# Shaping a minibinder against a nitroreductase

The surface this binder covers belongs to a nitroreductase from Gammaproteobacteria. It runs from a helix rich in glutamate and glutamine, across a loop carrying a tryptophan, to a neighbouring strand and a pair of aspartates. The binder, a 75-residue miniprotein, meets it with its third and fourth helices and its C-terminal tail.

Target sequence: MNVFTALETRRSIRQYTSNNPIPQAHFDALINAVRVSPTSFNIQHWRIVRVLDSALRHQLQEAAWGQEQITGAQELLILCGDIDAWQKNPERYWRNLETDKQNYIVNMLKDFYSSKSQLQRDEAIRSCAIAAQSLMLAAKALGYDSNPMIGFDADDVGKIINLPNQHVVTMMITLGKANEAAGVRGGDIPLNELLVMNTFS

Starting binder: SREEAFERLLRLAEEGKATLEKVEEVVEENLTESEKRVGISLVKAIKVRHGANSIVPPEKMRKFIKMVEQGPPSY

Every structure and binding outcome here is computed, and none has been measured.

At the start, the binder's helix 3 lies along the target's His58, Gln59, Gln61 and Glu62. Helix 4 reaches the target's Glu62, Trp65, Asp153 and Asp156, and the tail extends to target residues 148 to 151 and Arg14. Each trial changes the best design so far, called the reference, and is compared with it. All changes are to the binder.

## Trial 1: Lys44Ser/Val48Thr/Lys63Arg/Pro73Val

On helix 3, Lys44 grazes the target's Glu68 and Val48 rests against its His58. Lys63, on helix 4, forms salt bridges with the target's Asp153 and Asp156, while Pro73 in the tail sits against its Trp65, Ile150 and Gly151.

The binder bearing these changes is predicted to underperform the reference, and is set aside. It has no reliable placement on the target. Arginine keeps the charge at 63, so losing the rigid proline or making 48 more polar may matter more, but the effects cannot be separated.

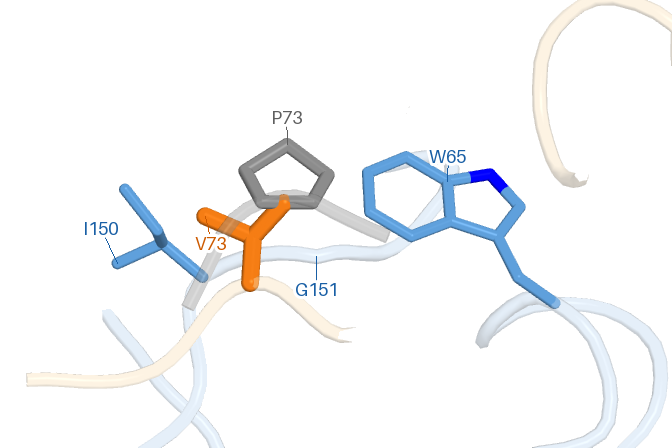
Pro73Val beside the target's Trp65, Ile150 and Gly151, with the old side chain gray, the new one orange and target residues blue. Throughout, dashed lines are the polar contacts of just the one model drawn; the text counts only contacts that most of the models share.

## Trial 2: Ala45Ser/Ile46Val/His50Gln/Met67Gln

Ala45, Ile46 and His50 on helix 3 all meet the target's Glu62, the histidine through a hydrogen bond, and Ala45 also touches its Gln61. Met67 on helix 4 lies against the target's Ala63 and Trp65, with a backbone hydrogen bond to the latter.

With the reference as the baseline, these changes lower predicted affinity, and they are dropped. The complex is too uncertain to read contacts from. Three of them shrink a nonpolar side chain or make it polar, which plausibly weakens the packing.

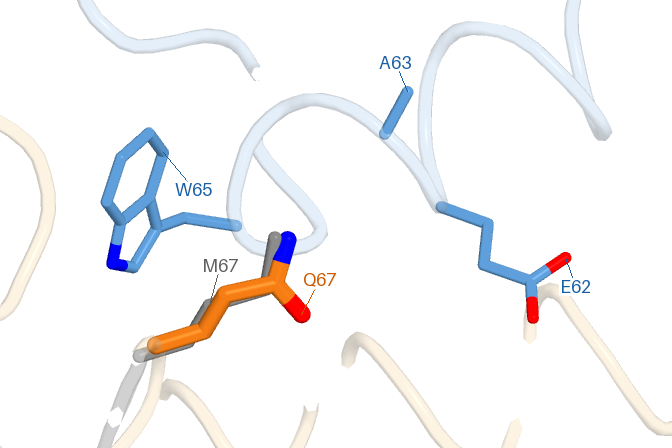
Met67Gln near the target's Glu62, Ala63 and Trp65.

## Trial 3: Lys44Phe

Lys44, on helix 3, makes only glancing contact with the target's Glu68.

Compared with the reference, the Lys44Phe variant is predicted to bind worse, so lysine stays. No dependable binding arrangement emerges. So light a contact hardly explains this, though a positive charge may suit the acidic neighbourhood better than a bulky ring.

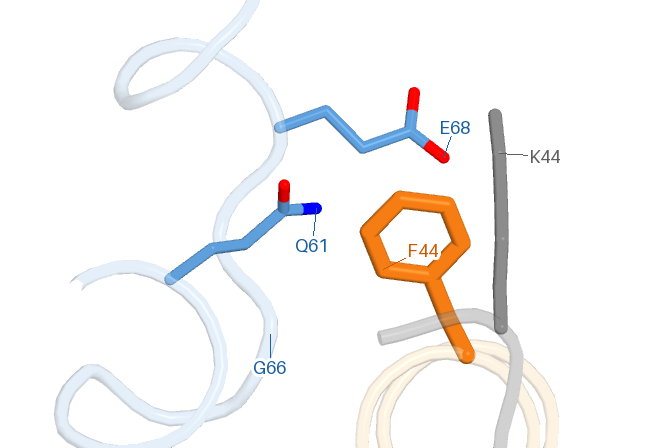
Lys44Phe laid onto the earlier design's pose, near the target's Gln61, Gly66 and Glu68.

## Trial 4: Leu20Pro/Ile46Tyr

Leu20 sits on helix 2 with no lasting target contact. Ile46, on helix 3, leans on the target's Glu62.

Under this pair, the modelled interface becomes neither stronger nor weaker, and the reference stands. Pro20 stays clear of the target, and Tyr46 only brushes Glu62. Position 46 appears to have room for a ring, with no evident gain in this setting.

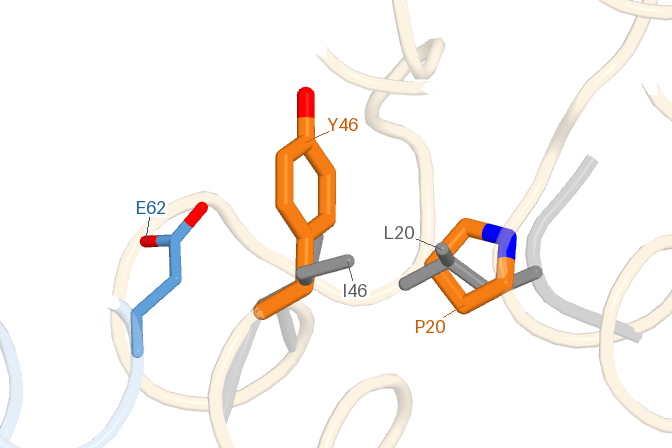
Ile46Tyr and Leu20Pro, with the target's Glu62.

## Trial 5: Glu69Lys

Glu69 lies on helix 4 and has no persistent contact with the target.

The binder bearing Glu69Lys is predicted to outperform the reference, and takes its place. Lys69 makes no lasting contact either, so direct interactions do not explain the gain. Swapping a negative charge for a positive one may ease the approach to an acidic surface.

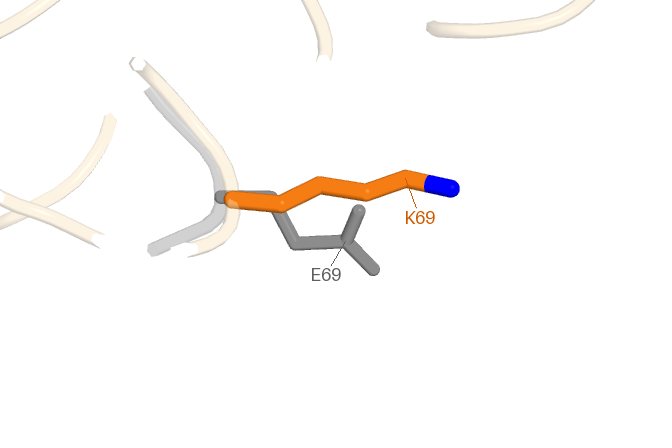
Glu69Lys, with no target residue close enough to be drawn.

## Trial 6: His50Tyr

His50, on helix 3, hydrogen bonds to the target's Glu62.

Against the reference, His50Tyr lowers predicted affinity and is not kept. Tyr50 only skims Glu62, while the binder's Leu42 picks up a contact with the target's Gly66. The longer side chain probably cannot place its hydroxyl where histidine held its nitrogen, and in this design nothing seems to make up for the lost bond.

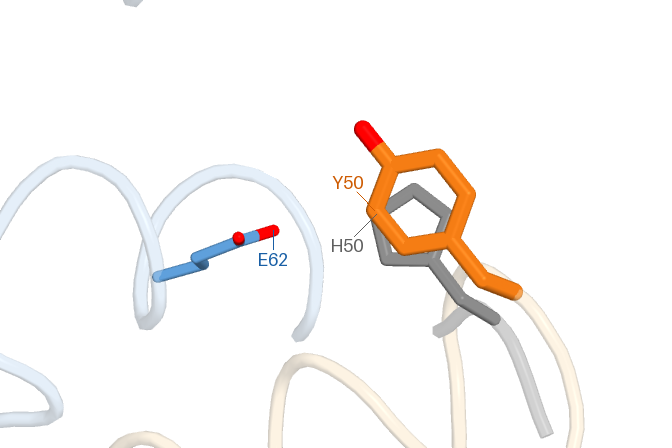
His50Tyr beside the target's Glu62.

## Trial 7: His50Phe/Pro72Met

This trial pairs His50, with its hydrogen bond to the target's Glu62, and Pro72, which nestles in the tail against the target's Trp65 and Gln67.

The variant's predicted binding is judged far worse than the reference's, and it is discarded. Its position on the target is unresolved. Phenylalanine cannot make the hydrogen bond, and methionine may loosen a tail that proline held in shape. Either or both could be responsible.

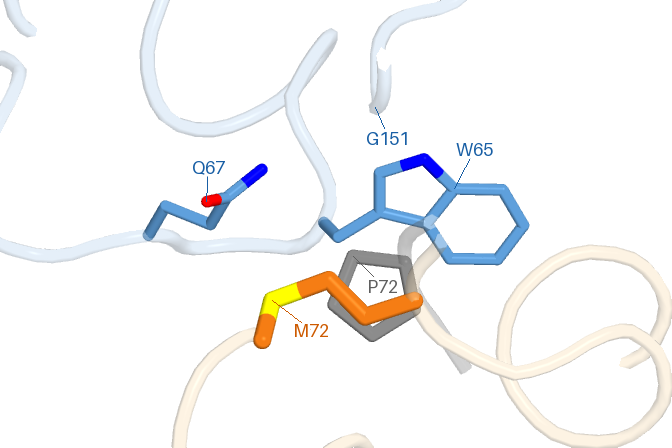
Pro72Met near the target's Trp65, Gln67 and Gly151.

## Trial 8: Val38Gln/Leu42Met/Ile46Tyr/Lys63Glu

Along helix 3, Val38 and Leu42 touch the target's Trp65, and Ile46 touches its Glu62. On helix 4, Lys63 pairs with the target's Asp153 and Asp156.

Under these changes, the modelled interface becomes far stronger, and all four enter the new reference. Gln38 hydrogen bonds to the backbone of Trp65, Met42 lies against that residue, and Tyr46 presses on Glu62. Glu63 touches and hydrogen bonds to Trp65, although it sits close to the like-charged Asp153.

Other binder residues adjust too. Ser41 trades simple contact with the target's Gly66 for a hydrogen bond to its backbone, and Arg49 settles against Glu62 and gains a salt bridge to Asp156. His50 and the Met67 backbone lose their hydrogen bonds, so those are not indispensable. A better fit around the tryptophan loop is a likely explanation, but no single change can take the credit.

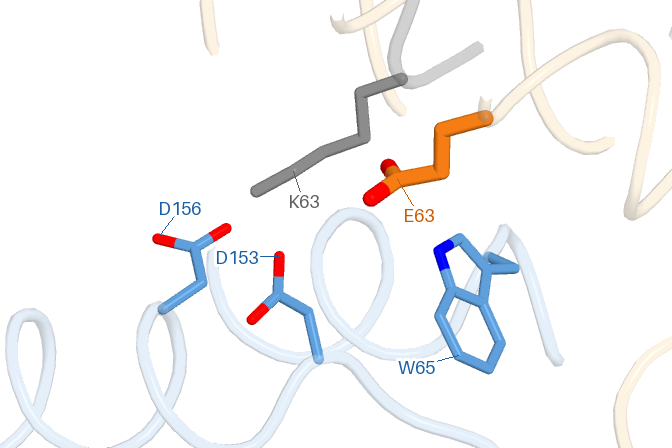
Lys63Glu among the target's Trp65, Asp153 and Asp156.

## Trial 9: Met42Leu/Tyr46Ile

Met42 rests on the target's Trp65 and Tyr46 on its Glu62. These changes return both helix 3 positions to their starting residues.

The binder bearing them is predicted to underperform the reference by a wide margin, so Met42 and Tyr46 remain. No trustworthy complex results. Leucine and isoleucine were tolerated earlier, which suggests that the adjusted interface now depends on flexible methionine, broad tyrosine or both.

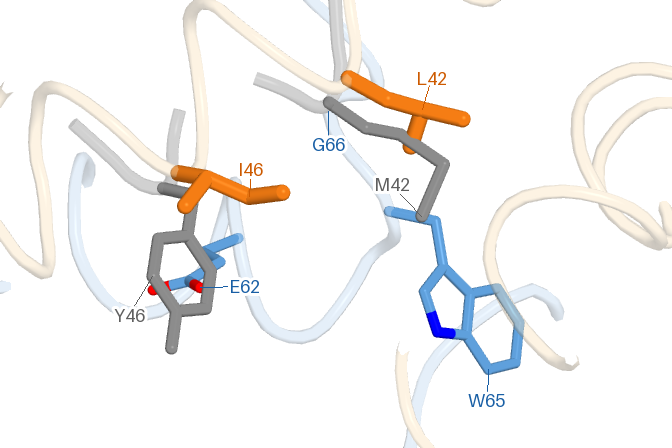
Met42Leu and Tyr46Ile with the target's Glu62, Trp65 and Gly66.

## Trial 10: Tyr46Asp

Here Tyr46, whose side chain lies against the target's Glu62, changes alone.

Relative to the reference, Tyr46Asp sharply lowers predicted affinity and is rejected. The binder can no longer be placed with certainty. Aspartate offers much less packing surface than tyrosine or isoleucine and would put a negative charge beside Glu62, and both effects probably hurt.

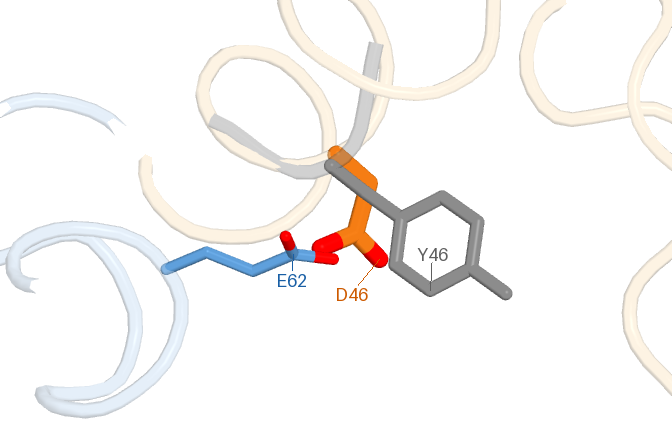
Tyr46Asp next to the target's Glu62.

## Trial 11: Arg49Asp

Arg49 reaches from helix 3 across the target's Gln59, Glu62 and Ile160, forming salt bridges with Glu62 and Asp156.

Set against the reference, the Arg49Asp variant is predicted to bind far worse, and arginine stays. The model offers no clear binding mode. A short acidic side chain would give up the packing and turn attraction to those carboxylates into repulsion.

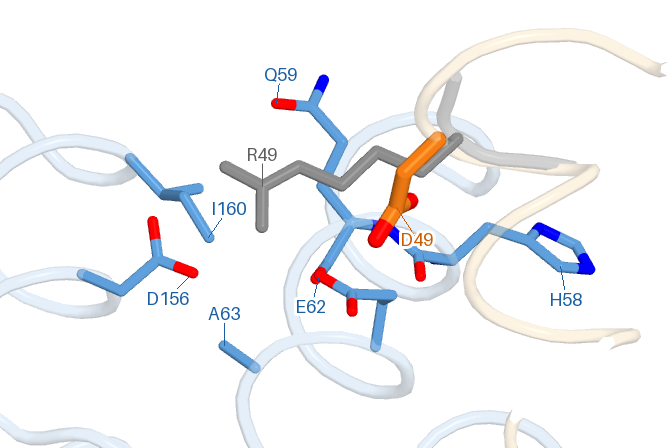
Arg49Asp laid onto the earlier design's pose, among target residues including Gln59, Glu62, Asp156 and Ile160.

## Trial 12: Ser41Thr/Met42Glu/Arg49Gln/Met67Glu

Ser41 hydrogen bonds to the backbone of the target's Gly66. Met42 and Met67 meet its Trp65 from helices 3 and 4, and Arg49 bridges its Glu62 and Asp156.

Under this set, the modelled interface becomes far weaker, and none of it carries forward. The new contacts are too uncertain to describe. Replacing nonpolar neighbours of the tryptophan with acids and neutralising position 49 both look costly, though their shares are unknown.

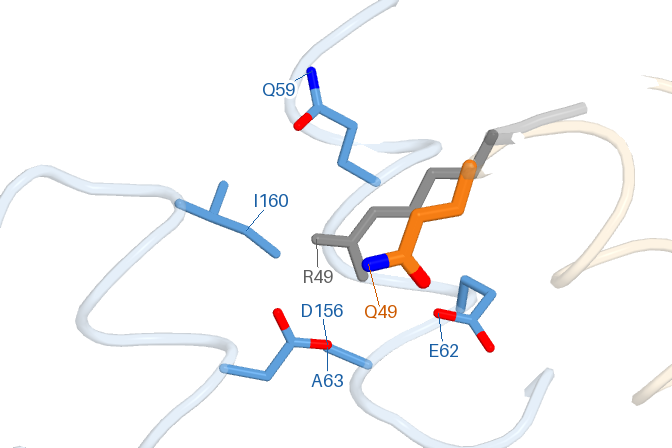
Arg49Gln laid onto the earlier design's pose, near the target's Gln59, Glu62, Asp156 and Ile160.

## Trial 13: Gln38Phe/Met42Arg/Arg49Phe/Tyr75Ile

Gln38 bonds to the backbone of the target's Trp65, Met42 lies against that residue, and Arg49 pairs with its Glu62 and Asp156. The terminal Tyr75 covers the target's Pro148, Met149 and Ile150, with a backbone hydrogen bond to its Arg14.

The binder bearing these changes is predicted to fall far short of the reference, which stands. It finds no convincing seat on the target. The phenylalanines cannot supply the polar bonds they replace, Arg42 charges a nonpolar contact, and Ile75 offers less surface. Any of these may contribute.

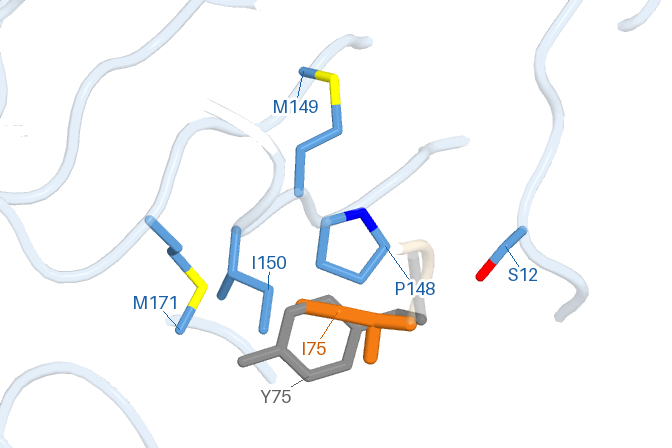
Tyr75Ile near the target's Ser12, Pro148, Met149, Ile150 and Met171.

## Trial 14: Glu63Lys/Phe64Met

On helix 4, Glu63 touches and hydrogen bonds to the target's Trp65 while sitting near its Asp153. Phe64 has no regular target contact.

With the reference as the baseline, the pair raises predicted affinity, and both changes are adopted. Lys63 keeps contact with Trp65 and forms a salt bridge with Asp153, while Met64 just reaches Trp65. The binder's Lys60 gains contact with that tryptophan as Pro73 loses it, and the Tyr75 backbone bonds to the target's Ser12.

Turning repulsion into attraction is the likeliest reason, although Met64 may help. It also hints that trial 8 gained despite Glu63.

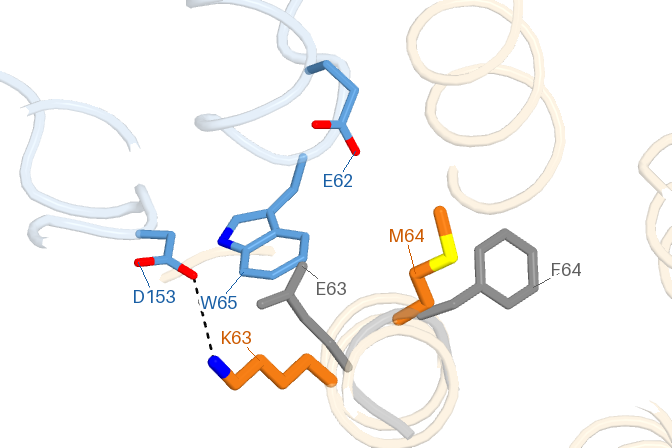
Glu63Lys and Phe64Met with the target's Glu62, Trp65 and Asp153.

## Trial 15: Arg49Leu

Arg49 still lies across the target's Gln59, Glu62 and Ile160, with salt bridges to Glu62 and Asp156.

The Arg49Leu variant's predicted binding is judged far worse than the reference's, so arginine is retained. Its docking is unreliable. Leucine brings no repelling charge, so simply avoiding an acid is not enough: the site appears to need arginine's reach, positive charge or both.

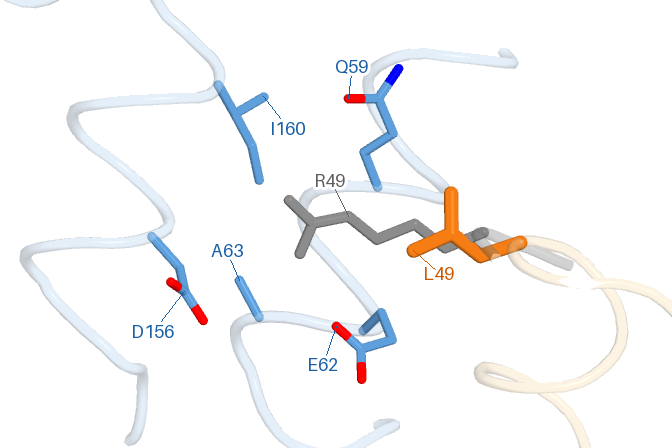
Arg49Leu among the target's Gln59, Glu62, Ala63, Asp156 and Ile160.

## The final design

The best design comes from trial 14 and carries Val38Gln/Leu42Met/Ile46Tyr/Phe64Met/Glu69Lys, with position 63 back at lysine. It is predicted to bind far better than the starting design, and its interface is modelled with confidence.

Final binder: SREEAFERLLRLAEEGKATLEKVEEVVEENLTESEKRQGISMVKAYKVRHGANSIVPPEKMRKMIKMVKQGPPSY

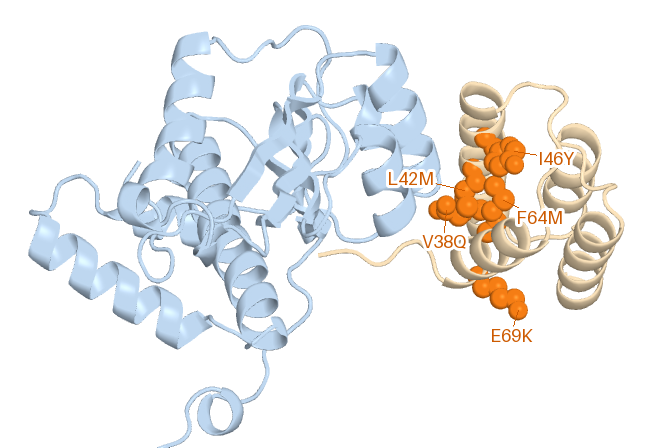
The whole final complex, with the target pale blue, the binder pale orange and side chains that differ from the start as orange spheres.

## What this target wants

The predictions favor positive charge facing the target's acids. Binder Arg49, spanning Glu62 and Asp156, has the clearest support. Lys60 pairs with Glu62 and Lys63 with Asp153, and lysine is preferred to phenylalanine at 44 and glutamate at 69.

Around the target's Trp65, they favor flexible nonpolar contact from binder Met42 and Met67, with Gln38 and Ser41 hydrogen bonding to the loop's backbone. On the adjoining target helix, the binder places small Ala45, broad Tyr46 and nonpolar Val48. In the tail, Pro72 meets Trp65, Pro73 and Ser74 bond to Gly151 and Arg14, and Tyr75 covers target residues 148 to 150. Most of these were changed only in groups or not at all, so their individual roles are less certain.

The predictions argue against acids at binder positions 46 and 49, leucine at 49, aromatic replacements for His50 and, more tentatively, charged replacements for the methionines beside the target's Trp65.